# Designing a minibinder against ribonuclease VapC

The target is ribonuclease VapC from Chromatiaceae: MSAQRRGRQSYVSDISLIDANVILRYLLADHPELHLRSKTILDAVRTDGRRVLIPESVLAECVYVMQRIYQVPRAEIASKLAILLGFPGVTGEGLPILRQSLAIYADTNLSFVDTLIAAHAAARQQPVETFDKGLRRYLDLQLKSDV

The starting minibinder is: QDPFDFFFFLKDRKARIDRMRRVIEENFSGDDRDVLLALLDAVEKGDPSARSKLRAAEEAIDDATDLSDDELFLARPIAQTLRLWADDYADDQQ

All structures here, and all verdicts on whether a substitution strengthens, weakens or maintains binding, come from computation rather than measurement.

## The binder's N-terminal loop and helices 1 and 4

What happens if the binder takes F6M in its N-terminal loop, R16S in helix 1 and L84F in helix 4? The mutant is predicted to diminish binding sharply. In the parent sequence, F6 lies against target Y26, L27, K80 and I83, R16 meets target D30, and L84 rests on target R25 and H31. The mutant cannot be placed reliably on the target, so no single substitution can be blamed.

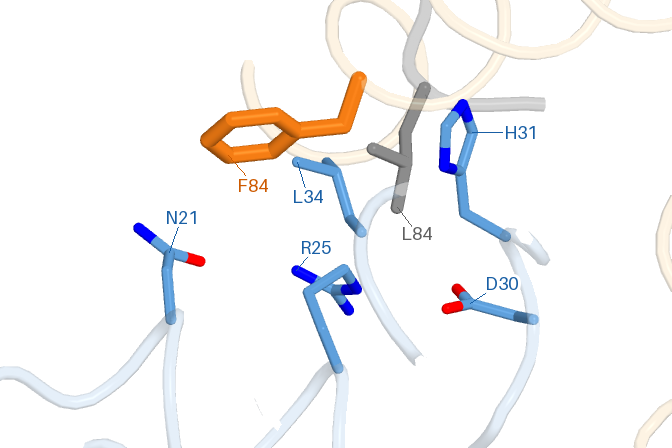
Binder L84F near target R25, D30 and H31, with the old side chain gray, the new one orange and target residues blue. The close-ups each come from a single predicted structure, whose polar contacts are dashed; the discussion ignores those that don't recur across predictions.

How about L10E in the loop with V23Y in helix 1? The modelled interaction gets much weaker. Binder L10 originally touches target Y70, and V23 touches target Q71, but no dependable arrangement emerges for the mutant. A charge beside the aromatic ring, or extra bulk at position 23, could be responsible.

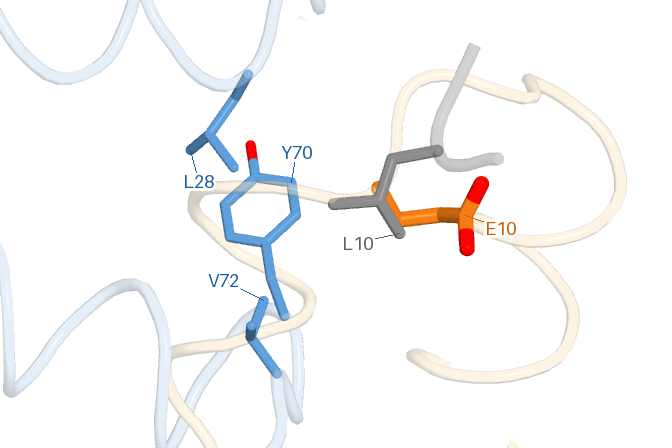
Binder L10E laid onto the earlier pose, with target L28, Y70 and V72.

What does F4L do alone in the loop? Predicted binding hardly changes. Leucine keeps the phenylalanine's contacts with target I83 and F87 and trades target R46 for Y26, while binder D2 gains a salt bridge to R46. A smaller hydrophobic side chain apparently suffices, but with no advantage it is not carried forward.

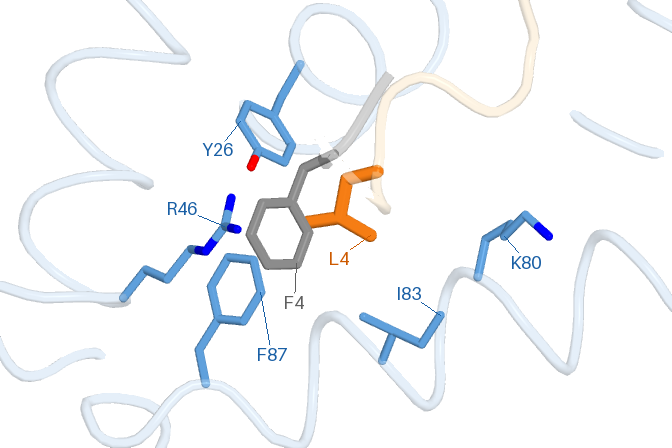
Binder F4L among target Y26, R46, I83 and F87.

And F4Y, paired with L74Q in helix 4? This mutant ranks far worse. Position 4 leaves target R46, I83 and F87 for Y26 and L27, and position 74 exchanges packing against target R68 for a hydrogen bond to it. Both substitutions add polarity, and the new bond may not repay the lost nonpolar contact.

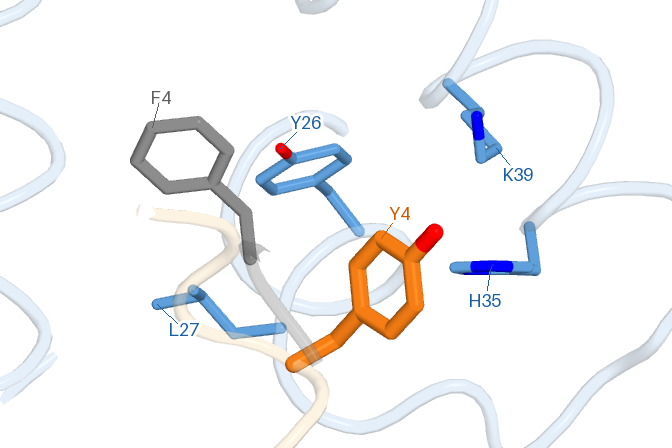
Binder F4Y near target Y26, L27, H35 and K39, with the old binder laid onto the new pose.

Suppose helix 1 takes R19V and E26I while helix 4 takes L84I: what follows? The combination is expected to reduce affinity, and the binder sits differently. Where R19 and E26 only graze the target around Q71, V19 now meets target R25 and I26 meets target Y70 and Q71. Position 84, however, loses its hold on target R25 and H31, so the new contacts come at the expense of old ones.

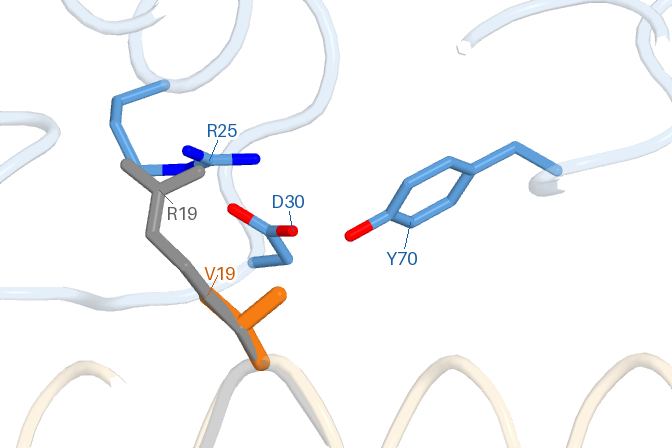
Binder R19V near target R25, D30 and Y70, with the old binder superimposed on the new pose.

How does the loop respond to D2S, F7R and L10V together? The modelled interaction stays about as strong, and the parent sequence is retained. Binder F7 contacts target L27, L28, M66, V72 and K80, whereas R7 reaches only target A29. V10 has a looser hold on target Y70, and S2 has no steady partner. The contacts do not explain why these losses cost so little.

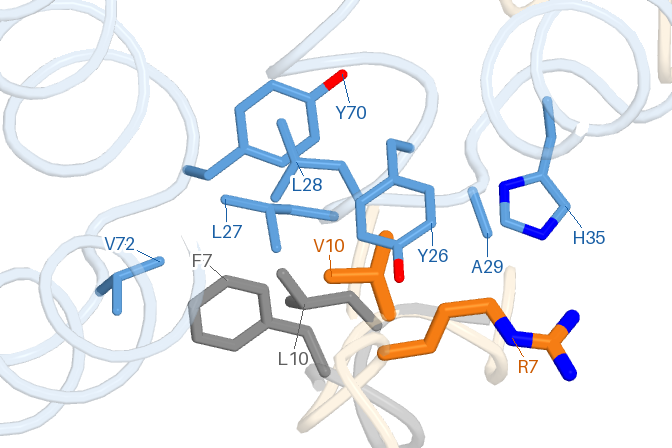
Binder F7R and L10V with target L27, L28, A29, Y70 and V72.

## Around target Y64 and the binder loop

Where does F73R, in helix 4, leave the design? It is predicted to boost binding, and this mutant becomes the parent sequence. Arginine still leans on target Y64, although the backbone hydrogen bond to that residue disappears. Its long chain and flat, charged tip can lie along a tyrosine ring, which may suit this site better than phenylalanine does.

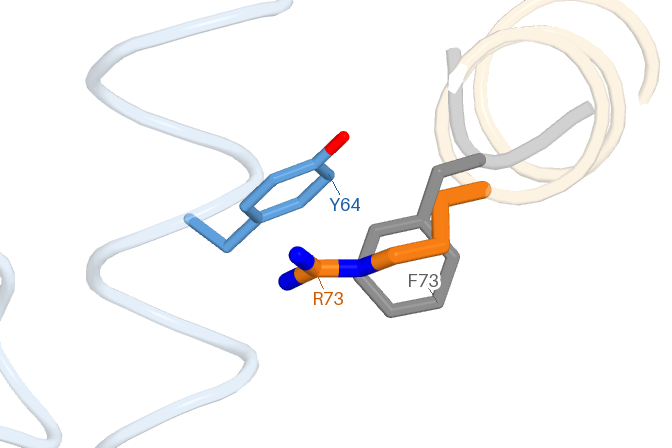
Binder F73R beside target Y64.

What comes of adding tryptophans through F7W, R73W and D88W? The set is computed to be unfavorable. Position 7 loses target L27, M66, V72 and K80, W73 only skims target Y64, and position 88 shifts from target H31 to D30 and P32. Larger rings need not make more contact, though the separate effects are unknown.

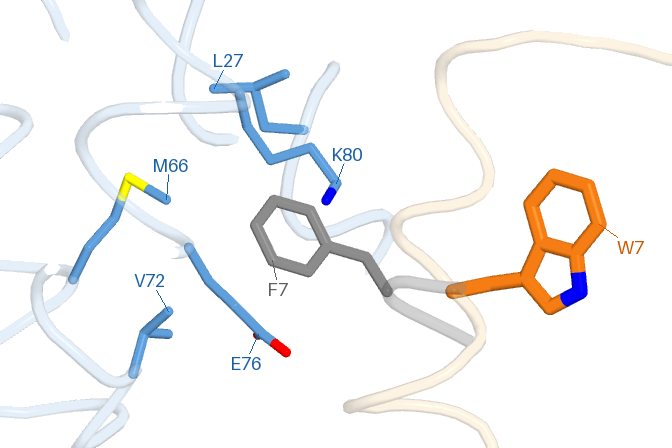
Binder F7W with target L27, M66, V72 and K80.

Do L10A, E26A and R73K move the prediction? The mutant ranks about level with the parent sequence, which stays. Lysine keeps arginine's contact with target Y64, suggesting that either long, positive side chain can serve. Binder L10 and E26 have only glancing contacts to lose, and A10 settles against target L28 while A26 has no lasting partner.

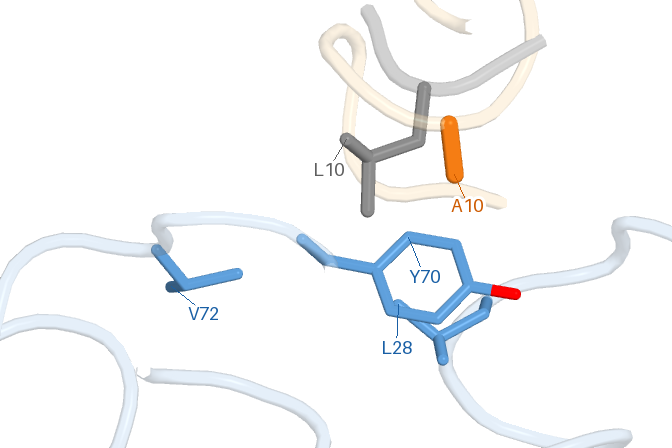
Binder L10A near target L28, Y70 and V72.

What about K11Y in the loop? Affinity is expected to stay much the same, and the substitution is set aside. Lysine's contact with target A29 gives way to a faint touch on target P73. Meanwhile binder D2 forms a salt bridge with target R46 but approaches the like charge of target D43, effects that may offset each other.

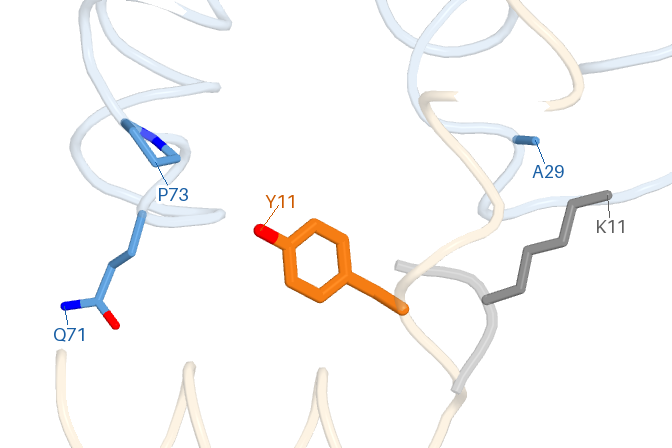
Binder K11Y with target A29, Q71 and P73.

How does K11L fare alongside R19G in helix 1? The modelled interaction gets stronger, and both substitutions join the parent sequence. L11 gives up target A29, while G19 makes a backbone hydrogen bond to target Q71, which arginine only brushes. Removing the side chain may let the helix approach more closely. The loop also rearranges, with binder F4 gaining target R46 and F8 gaining target H35 as some other contacts lapse, so the credit cannot be assigned.

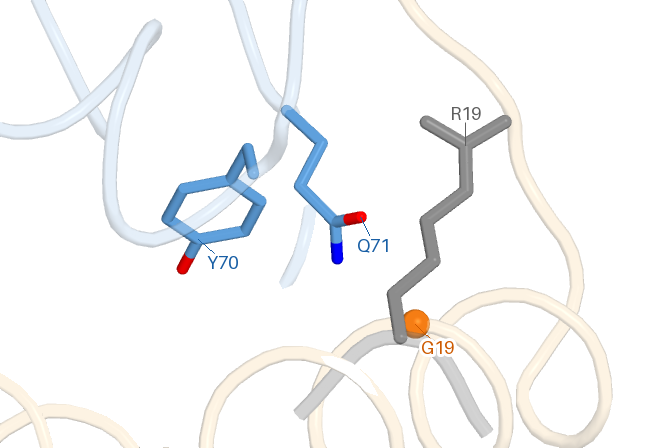
Binder R19G next to target Y70 and Q71.

## Helix 4 and the target surface from E61 to Q71

What is the effect of combining F7E, V23A and L74R? Predicted binding falls steeply. In the parent sequence, F7 nestles against target Y26, L27, K80 and I83, V23 against target Q71, and L74 against target R68. The mutant's placement is too uncertain to show new contacts, though repulsion between binder R74 and target R68 is one plausible cause.

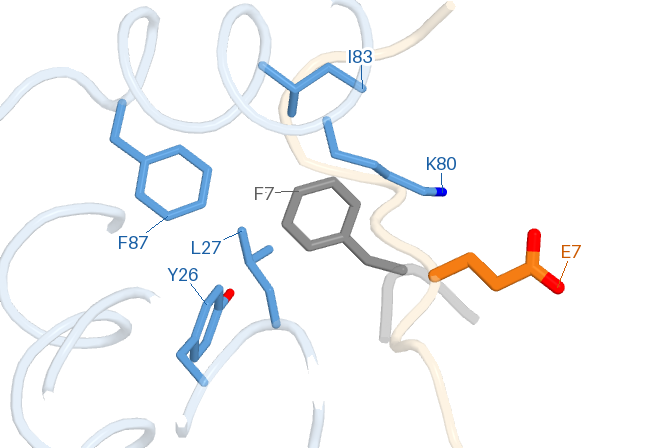
Binder F7E with target Y26, L27, K80 and I83.

What if the only substitution is L74Y? It is expected to reduce affinity greatly. Leucine lies against target R68, and with tyrosine no trustworthy complex is found. Glutamine and arginine here also appear in mutants that rank far worse, so the site seems to prefer a moderately sized, nonpolar side chain.

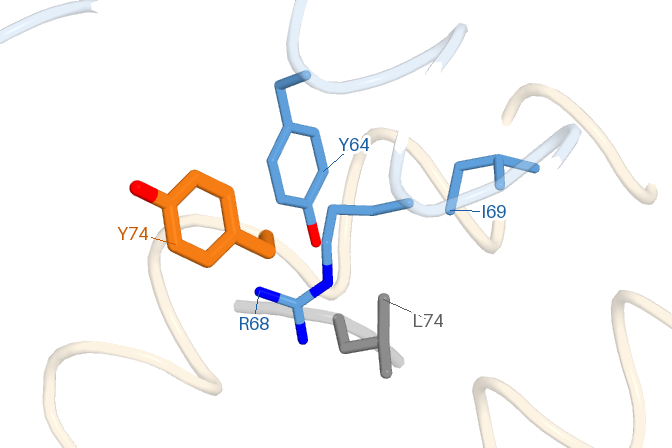
Binder L74Y near target Y64, R68 and I69.

Farther along helix 4, what does W85H do? It is computed to be strongly unfavorable. Tryptophan hydrogen-bonds to target D30 and presses against both D30 and Y70, whereas the histidine mutant has no well-defined position on the target. Histidine can donate a hydrogen bond too, but its smaller ring probably cannot span the same surface.

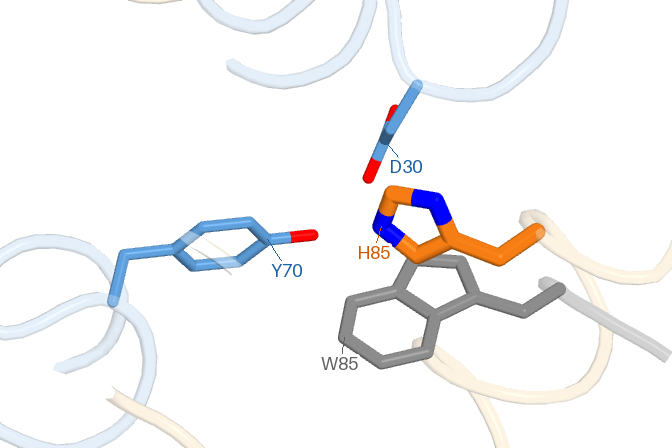
Binder W85H with target D30 and Y70.

And how does F7E behave in the company of R16L and P77K? The trio is predicted to boost binding and is carried forward. P77 touches target I69, while K77 lies along target V65 and I69 and forms a salt bridge with target E61, as binder R73 now does too. Position 16 moves from target A29 and D30 to Y70, a natural partner for leucine. E7 loses the phenylalanine's packing but keeps its backbone hydrogen bond to target K80, and binder F6 picks up target I83 and F87. Charge pairing is an appealing explanation, but none of the three substitutions is tested alone.

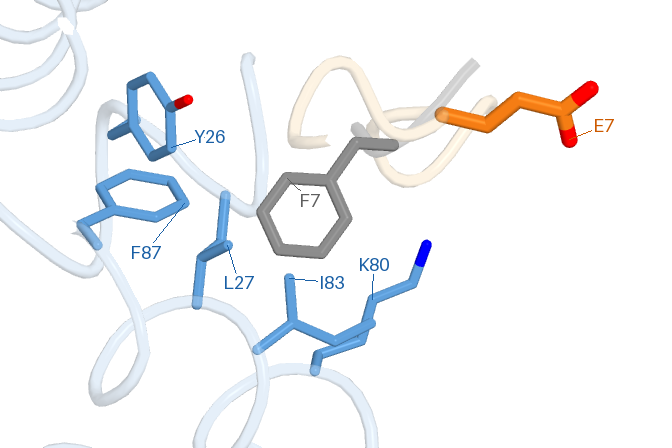
Binder F7E beside target Y26, L27, K80, I83 and F87.

## The whole interface

The best design carries F7E, K11L, R16L, R19G, F73R and P77K. It ranks far better than the start, and its interface is predicted with confidence. Its sequence is: QDPFDFEFFLLDRKALIDGMRRVIEENFSGDDRDVLLALLDAVEKGDPSARSKLRAAEEAIDDATDLSDDELRLARKIAQTLRLWADDYADDQQ

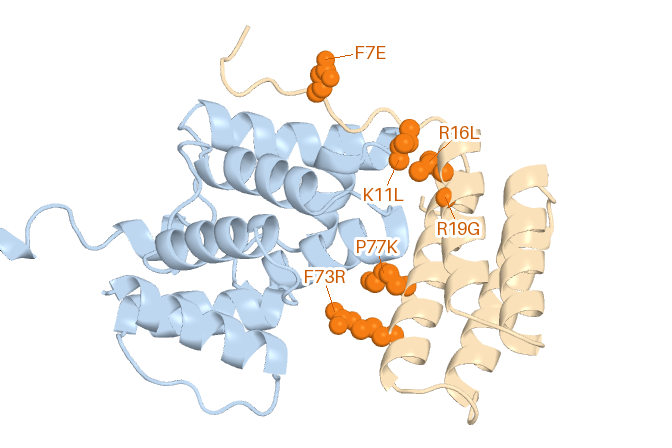
The final complex, with the target pale blue, the binder pale orange and side chains that differ from the start as orange spheres.

So what does this target want? In binder helix 4, the predictions favor leucine at 74 against target R68 and tryptophan at 85 across target D30 and Y70. They also favor a long, positive side chain at 73, by target Y64 and E61. Single substitutions support each of these choices. Lysine at 77 near target E61, leucine at 16 on target Y70 and glycine at 19 beside target Q71 are favored as parts of combinations.

In the binder loop, F6, F8 and F9 cover the surface around target Y26 and L27 in the final model, although F8 and F9 are never varied. Position 4 accepts phenylalanine or leucine, and positions 7, 10 and 11 allow some variety, depending on the accompanying substitutions.

The predictions argue most clearly against tyrosine at binder position 74 and histidine at 85. On the less certain evidence of combined substitutions, they also discourage polar or charged side chains at 74 and the replacement of binder F6, V23 or L84.